# A helical minibinder for a Gemmata carboxypeptidase regulatory-like domain

A binder for this site must reconcile three kinds of chemistry: proline-rich loops, a stretch of β-strands, and exposed charges that are costly to strip of water. The target is a carboxypeptidase regulatory-like domain-containing protein from Gemmata, and the binder is a 71-residue minibinder that meets it with two helices.

Target sequence: MTRFIRPAVLVAILALAGCGEPTTDVSGKVTYRGKPVAFGTVVVLDAAGAPKSGAIQPDGTYRVSGVRPGPVKVAVSSPPPPGSEPPRKSAGGRDSDDDKPPPNVPPAAPEVIKSWFPIPDKYGDPNKSELTGEAKSGQPLDIDLK

Starting binder: SEEEESIENFLEELKRQMYSIKQQAKEFKKKHKHSHDKKEIEEYMYFYKRMYRNLQRQYYLQQRYLEKLQQ

Here is the predicted structure of the unmutated complex.
């Protein structure tokens, strides 16, 4: 009695054969009470819970690639942009070597920093955001936060 | 694969944002170490902490999915 040829190998072969599933881009505009969200990230979860993400542009637009069509849950996160802080650095606030970021974390554009505003934390958790929509080719998904 | 590379790029972006939040919190705390308005300081520090946790949640969500793809 020989055992099956490794079931894990068989499953891996079948998974590779199924890699032709259709996907679509999800795009639109993120606003909070009518104001464009100028910085942050949109996360889109498909019905199977697969997360895809995209950055929010300064005008509030976003694009998330490779989303399986159908119903989605959405989350939005908007932390303060790099280089922002009220009040900003005092005279003693020079560069620090003891907590260096990755080499390419430049400050955000001044207009982005100036236009940034906080949004409620609940929108950053797809299980608490109550943000839903449909991923469909050629159909924008605008995100209007209350 | 393309999907895995896309997720890895986003994880790097999340790490950059997490570092930025840590930097901002450190700079704020340093700038206000002599402030008499302790409540305001606590509110800002709590805000930075929540933002960091939010980014960390997104990081783990993507990381767990990446691990699934690589099984």
């Amino acid at each position: 009695m020989t055992r099956f040829i490794r079931p894990a190998v068989l499953v891996a072969i079948l998974a590779l054969a199924g890699c032709g599933e259709p996907t679509t881009d999800v795009s639109g505009k993120v606003t909070y009470r009518g104001k464009p969200v100028a910085f942050g990230t949109v996360v889109v979860l498909d019905a199977a819970g697969a997360p895809k993400s995209g950055a929010i542009q300064p005008d509030g637009t976003y694009r998330v690639s490779g989303v399986r069509p159908g119903p989605v849950k959405v989350a939005v996160s908007s932390p303060p942009p790099p280089g922002s802080e009220p009040p900003r650095k005092s005279a003693g606030g020079r560069d620090s070597d003891d907590d260096k970021p990755p080499p390419n974390v430049p400050p955000a554009a001044p207009e982005v920093i100036k236009s940034w505003f906080p949004i409620p934390d609940k929108y950053g958790d797809p299980n608490k955001s109550e943000l839903t929509g449909e991923a469909k080719s050629g159909q924008p998904l605008d995100i209007d936060l209350k | 694969s393309e999907e895995e590379e896309s997720i890895e790029n986003f994880l790097e972006e999340l790490k950059r944002q997490m570092y930025s939040i840590k930097q901002q919190a450190k700079e704020f705390k340093k700038k206000h170490k002599h402030s008499h308005d302790k409540k305001e300081i606590e509110e800002y520090m709590y805000f930075y902490k929540r933002m960091y946790r939010n980014l960390q949640r997104q990081y783990y969500l993507q990381q767990r999915y990446l691990e699934k793809l690589q099984q």

All structures and effects described here come from prediction, with no binding measurements behind them. Each design is made from, and compared with, the best one so far, called the incumbent. Mutations always refer to the binder.

## The strand surface and the proline-rich loops

The first design carries Q58L, replacing a helix 2 glutamine that hydrogen-bonds to the backbone of target Gly124. The change seems to help predicted binding, and this design becomes the incumbent. Leucine rests against target Val43, and the binder shifts, with its Asn54 and Gln62 gaining hydrogen bonds to the target backbone. A nonpolar partner probably suits the valine, although the shift may also contribute.

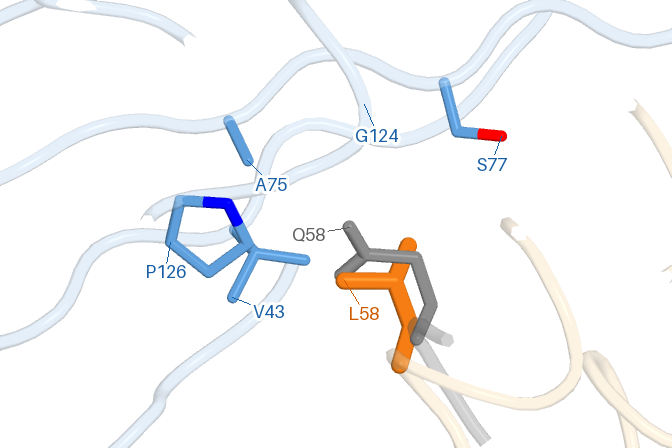
Q58L near target Val43 and Gly124, with the old side chain gray, the new one orange and target residues blue. Here and below, any dashes link polar atoms that lie close in one sampled model; the description keeps to bonds found in a majority of the models.

E27Q removes the charge from a helix 1 glutamate that has no persistent target contact. The variant is predicted to be a worse binder than the incumbent. Glutamine lies against target Asp99, but the contacts do not explain the loss.

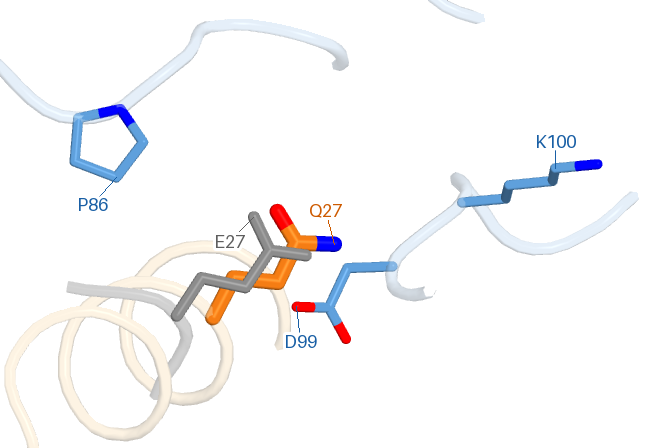
E27Q with target Pro86, Asp99 and Lys100.

F47W enlarges a helix 2 ring that sits against target Pro80 and Trp116. Computationally, this design binds comparably to the incumbent and is not kept. Tryptophan has the same partners, suggesting that phenylalanine already supplies the aromatic surface they can use.

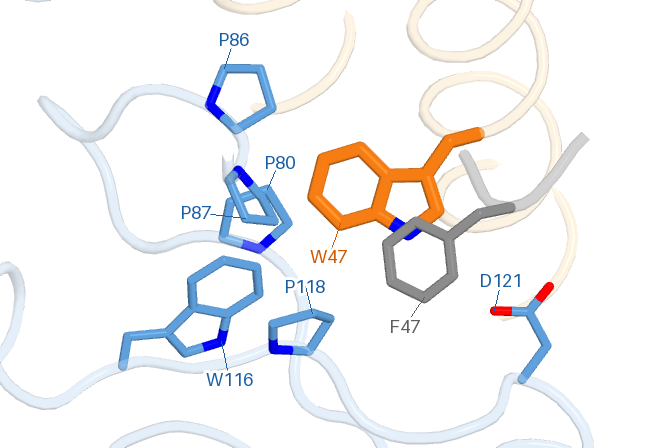
F47W with target Pro80, Trp116 and Pro118.

## Along the length of the helices

R50H replaces the helix 2 arginine that lies against target Asp121 and forms a salt bridge with it. The change seems to hurt predicted binding severely, leaving no reliable model of the complex. Histidine is shorter and mostly uncharged at neutral pH, so it probably cannot sustain the ion pair.

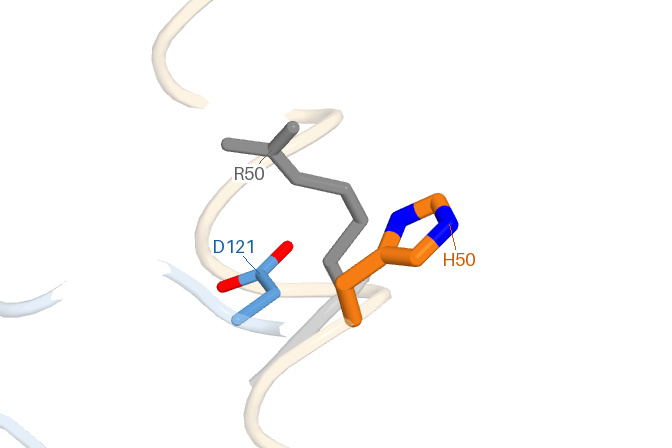
R50H beside target Asp121.

Near the end of helix 2, Y65V removes a ring that covers target Ala50, Pro51 and Lys52. The variant is modelled as a far worse binder than the incumbent, and its placement is uncertain. Valine presumably cannot span this patch, and its β-branching is also less suited to a helix.

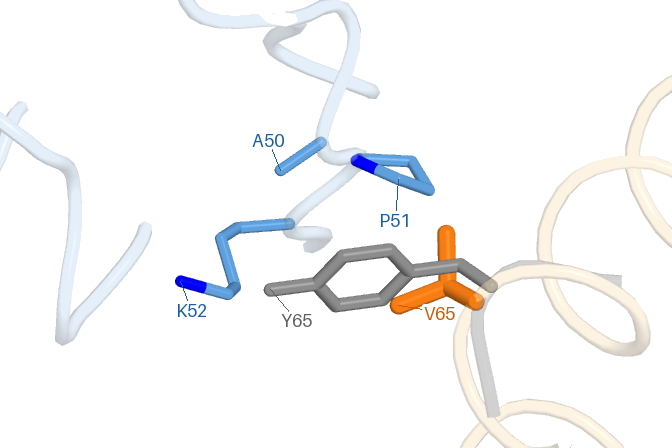
Y65V laid onto the earlier design's pose, with target Ala50, Pro51 and Lys52.

E13M alters a helix 1 glutamate with no regular partner on the target. Computationally, this design binds favorably compared with the incumbent and replaces it. Methionine only grazes target Thr41. Losing a charge beside the strand surface may matter, but so light a contact leaves the reason open.

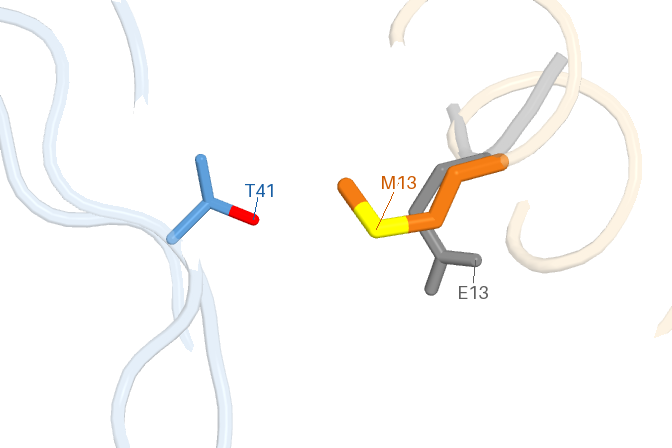
E13M beside target Thr41.

The next design combines Q24T+R57H+L58I. In the binder, Gln24 hydrogen-bonds to the backbone of target Pro80 and Pro81, Arg57 forms a salt bridge with target Asp125, and Leu58 meets target Val43. Together the changes seem to hurt predicted binding greatly, and no dependable arrangement emerges. Shorter reach, lost charge and added β-branching are all plausible causes, and none is isolated.

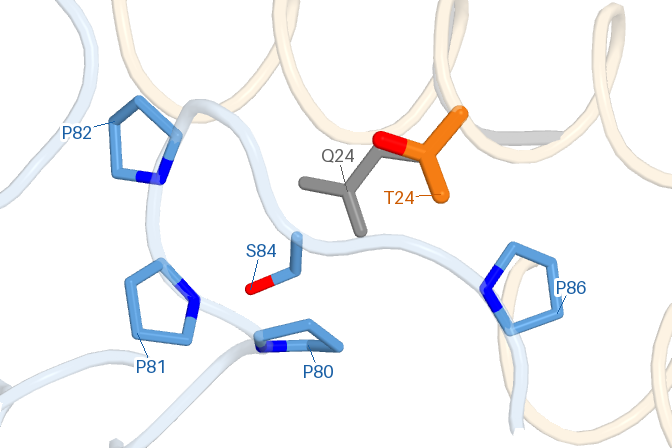
Q24T laid onto the earlier design's pose, with target Pro80, Pro81 and Pro82.

## The middle of helix 2 and the flanking loops

N54K lengthens and charges a residue that only brushes target Asp121. The variant is predicted to be a far worse binder than the incumbent, with no trustworthy pose. A lysine near an aspartate looks complementary, so the cause is unclear, though these particular surroundings may not accommodate it.

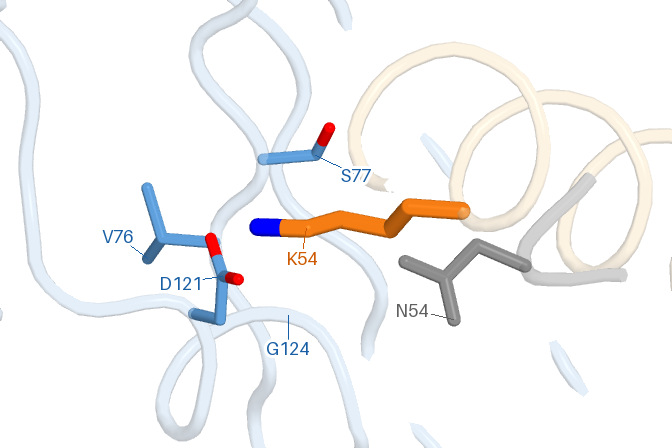
N54K with target Ser77, Asp121 and Gly124.

L58E puts a carboxylate in place of the leucine resting on target Val43. Computationally, this design binds very unfavorably compared with the incumbent and cannot be placed with confidence. Glutamate would probably lose water against the valine without gaining a countercharge. This fits the predicted preference for leucine over glutamine here.

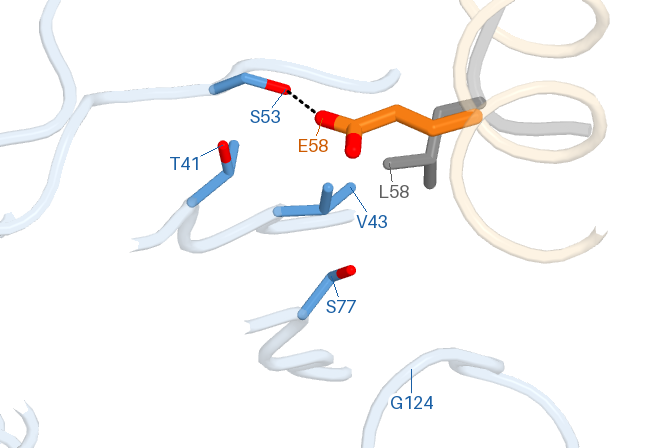
L58E with target Thr41, Val43 and Ser53.

Y44K replaces a tyrosine early in helix 2 that makes no lasting target contact. The change seems to help predicted binding greatly, and the design becomes the incumbent. Lysine makes no lasting contact either, but binder Gln24 and Phe28 now meet target Glu85, and binder Glu27 meets target Pro87. The benefit appears indirect: removing the ring or adding positive charge may let this loop settle against helix 1.

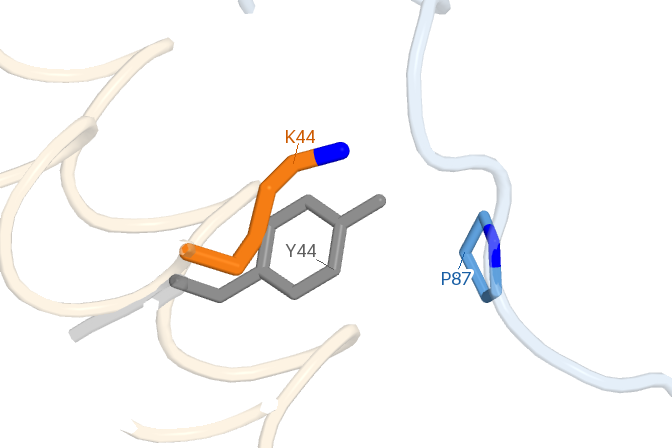
Y44K near target Pro87.

In helix 1, Q17H exchanges an amide lying against target Phe39 for an imidazole. The variant is expected to be as good a binder as the incumbent, which stays. Histidine keeps the contact, and either flat polar group apparently serves beside the phenyl ring.

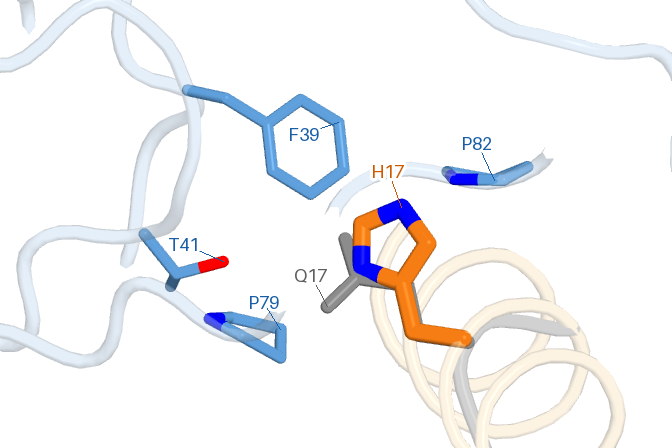
Q17H with target Phe39, Thr41 and Pro79.

Y48R replaces a helix 2 tyrosine at the edge of contact with target Glu85. Computationally, this design binds far less favorably than the incumbent. Arginine remains just as marginal and forms no salt bridge. Some contacts appear elsewhere, but binder Lys31 loses target Arg88 and binder Met51 loses target Pro80. The tyrosine may therefore support the packing around it.

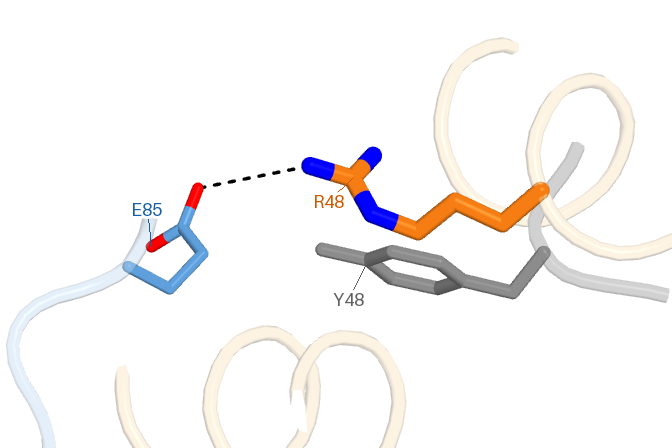
Y48R beside target Glu85.

## The aspartate pair and the Pro51 strand

R57K substitutes for the arginine that leans on target Asp125 and pairs with its charge. The change seems to do nothing to predicted binding and is not retained. Lysine preserves the salt bridge, though it sits near the like charge of target Lys128. The shape of the cation seems unimportant here.

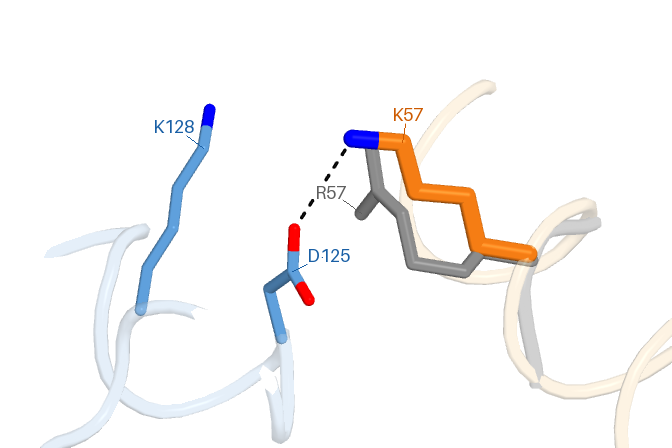
R57K with target Asp125 and Lys128.

M51H+N54K+Q62F alters three helix 2 positions. Binder Met51 lies on target Pro79 and Pro80, binder Asn54 skims target Asp121, and binder Gln62 touches target Pro51 while hydrogen-bonding to its backbone and to target Ser53. The variant is predicted to be a better binder than the incumbent and takes its place.

Histidine keeps both proline contacts, lysine forms a salt bridge with Asp121, and phenylalanine spreads across target Val43, Pro51, Lys52 and Ser53. Binder Arg57 meanwhile loses its salt bridge to Asp125. The broader packing and new ion pair could each contribute, but no single mutation can be credited. Because N54K fared so poorly alone, its effect appears to depend on the accompanying mutations, on Y44K, or on both.

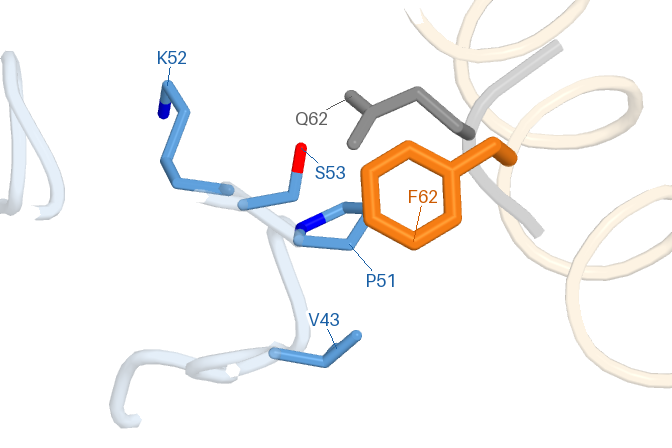
Q62F with target Val43, Pro51, Lys52 and Ser53.

F62H puts a smaller, more polar ring in place of that phenylalanine on the target's strand surface. Computationally, this design binds unfavorably compared with the incumbent. Histidine retains target Val43 and Pro51 and hydrogen-bonds to Ser53, but no longer reaches Lys52. Nonpolar coverage seems to be worth more here than the hydrogen bond.

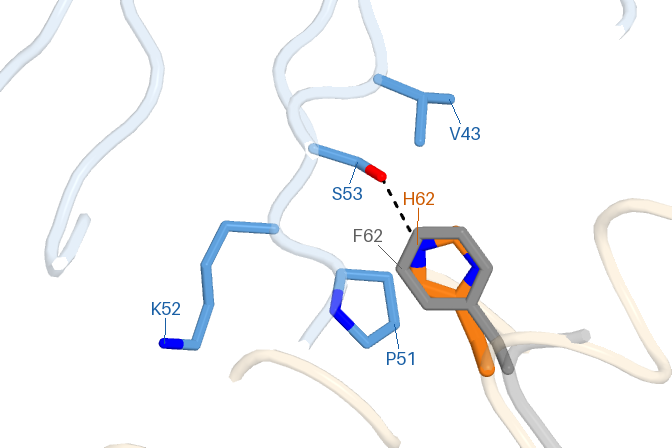
F62H with target Val43, Pro51, Lys52 and Ser53.

R57L removes the charge from an arginine now only in fleeting contact with target Asp125. The change seems to leave predicted binding about the same, and the incumbent stays. Leucine settles against the aspartate. With the salt bridge already gone, there is probably little to lose.

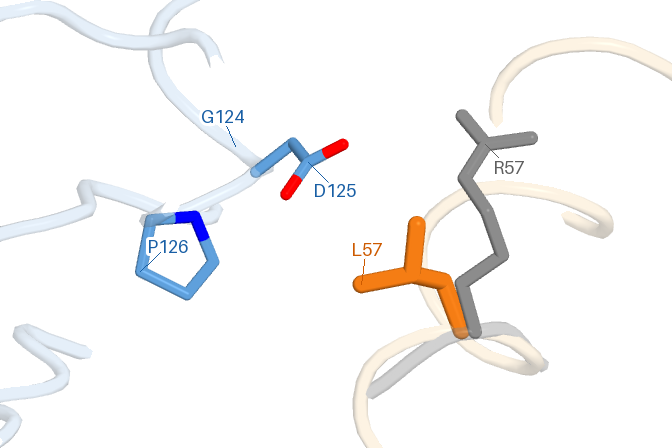
R57L with target Gly124, Asp125 and Pro126.

R16Y+L61V+F62Y involves both helices. Binder Arg16 lies against target Val105, binder Leu61 lightly touches target Leu45, Pro51 and Pro126, and binder Phe62 covers the patch around target Val43 and Pro51. The variant is modelled as a far worse binder than the incumbent, without a credible docked structure. A buried hydroxyl at position 62 or a β-branched residue at 61 could be responsible, as could the exchange at 16; the effects cannot be separated.

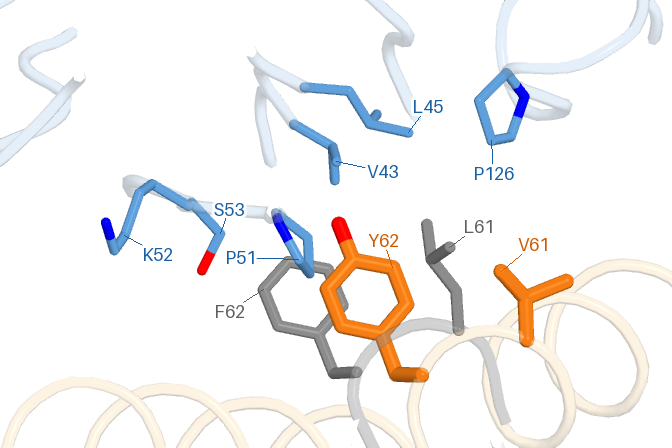
F62Y and L61V with target Val43, Leu45, Pro51 and Pro126.

## The complete interface

The best design carries E13M+Y44K+M51H+N54K+Q58L+Q62F. It is predicted to bind far better than the starting design, and its interface is modelled with confidence.

Final binder: SEEEESIENFLEMLKRQMYSIKQQAKEFKKKHKHSHDKKEIEEKMYFYKRHYRKLQRLYYLFQRYLEKLQQ

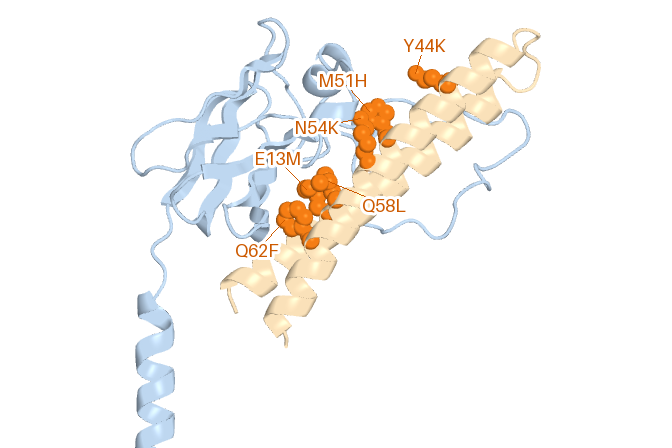
The final complex, with the target pale blue, the binder pale orange and side chains that differ from the start as orange spheres.

On the target's strands, the predictions favor nonpolar coverage: leucine at binder position 58 against Val43, phenylalanine at 62 across Val43 and Pro51, and tyrosine at 65 over Ala50 and Pro51. At target Asp121 they favor a long cation, arginine at 50, with lysine at 54 accepted only in the later combination.

The target's Pro80 region takes either phenylalanine or tryptophan at binder position 47, alongside histidine at 51 and backbone hydrogen bonds from Gln24, though the last two are never varied alone. At the margins, the models prefer methionine at 13 and especially lysine at 44, apparently through indirect effects. Positions 17 and 57 tolerate the single substitutions tried.

The predictions argue against a carboxylate at 58, histidine at 50 or 62, a small branched residue at 65, and glutamine at 27. They also disfavor arginine at 48, where proximity to an acidic target residue is not enough to make a positive charge useful.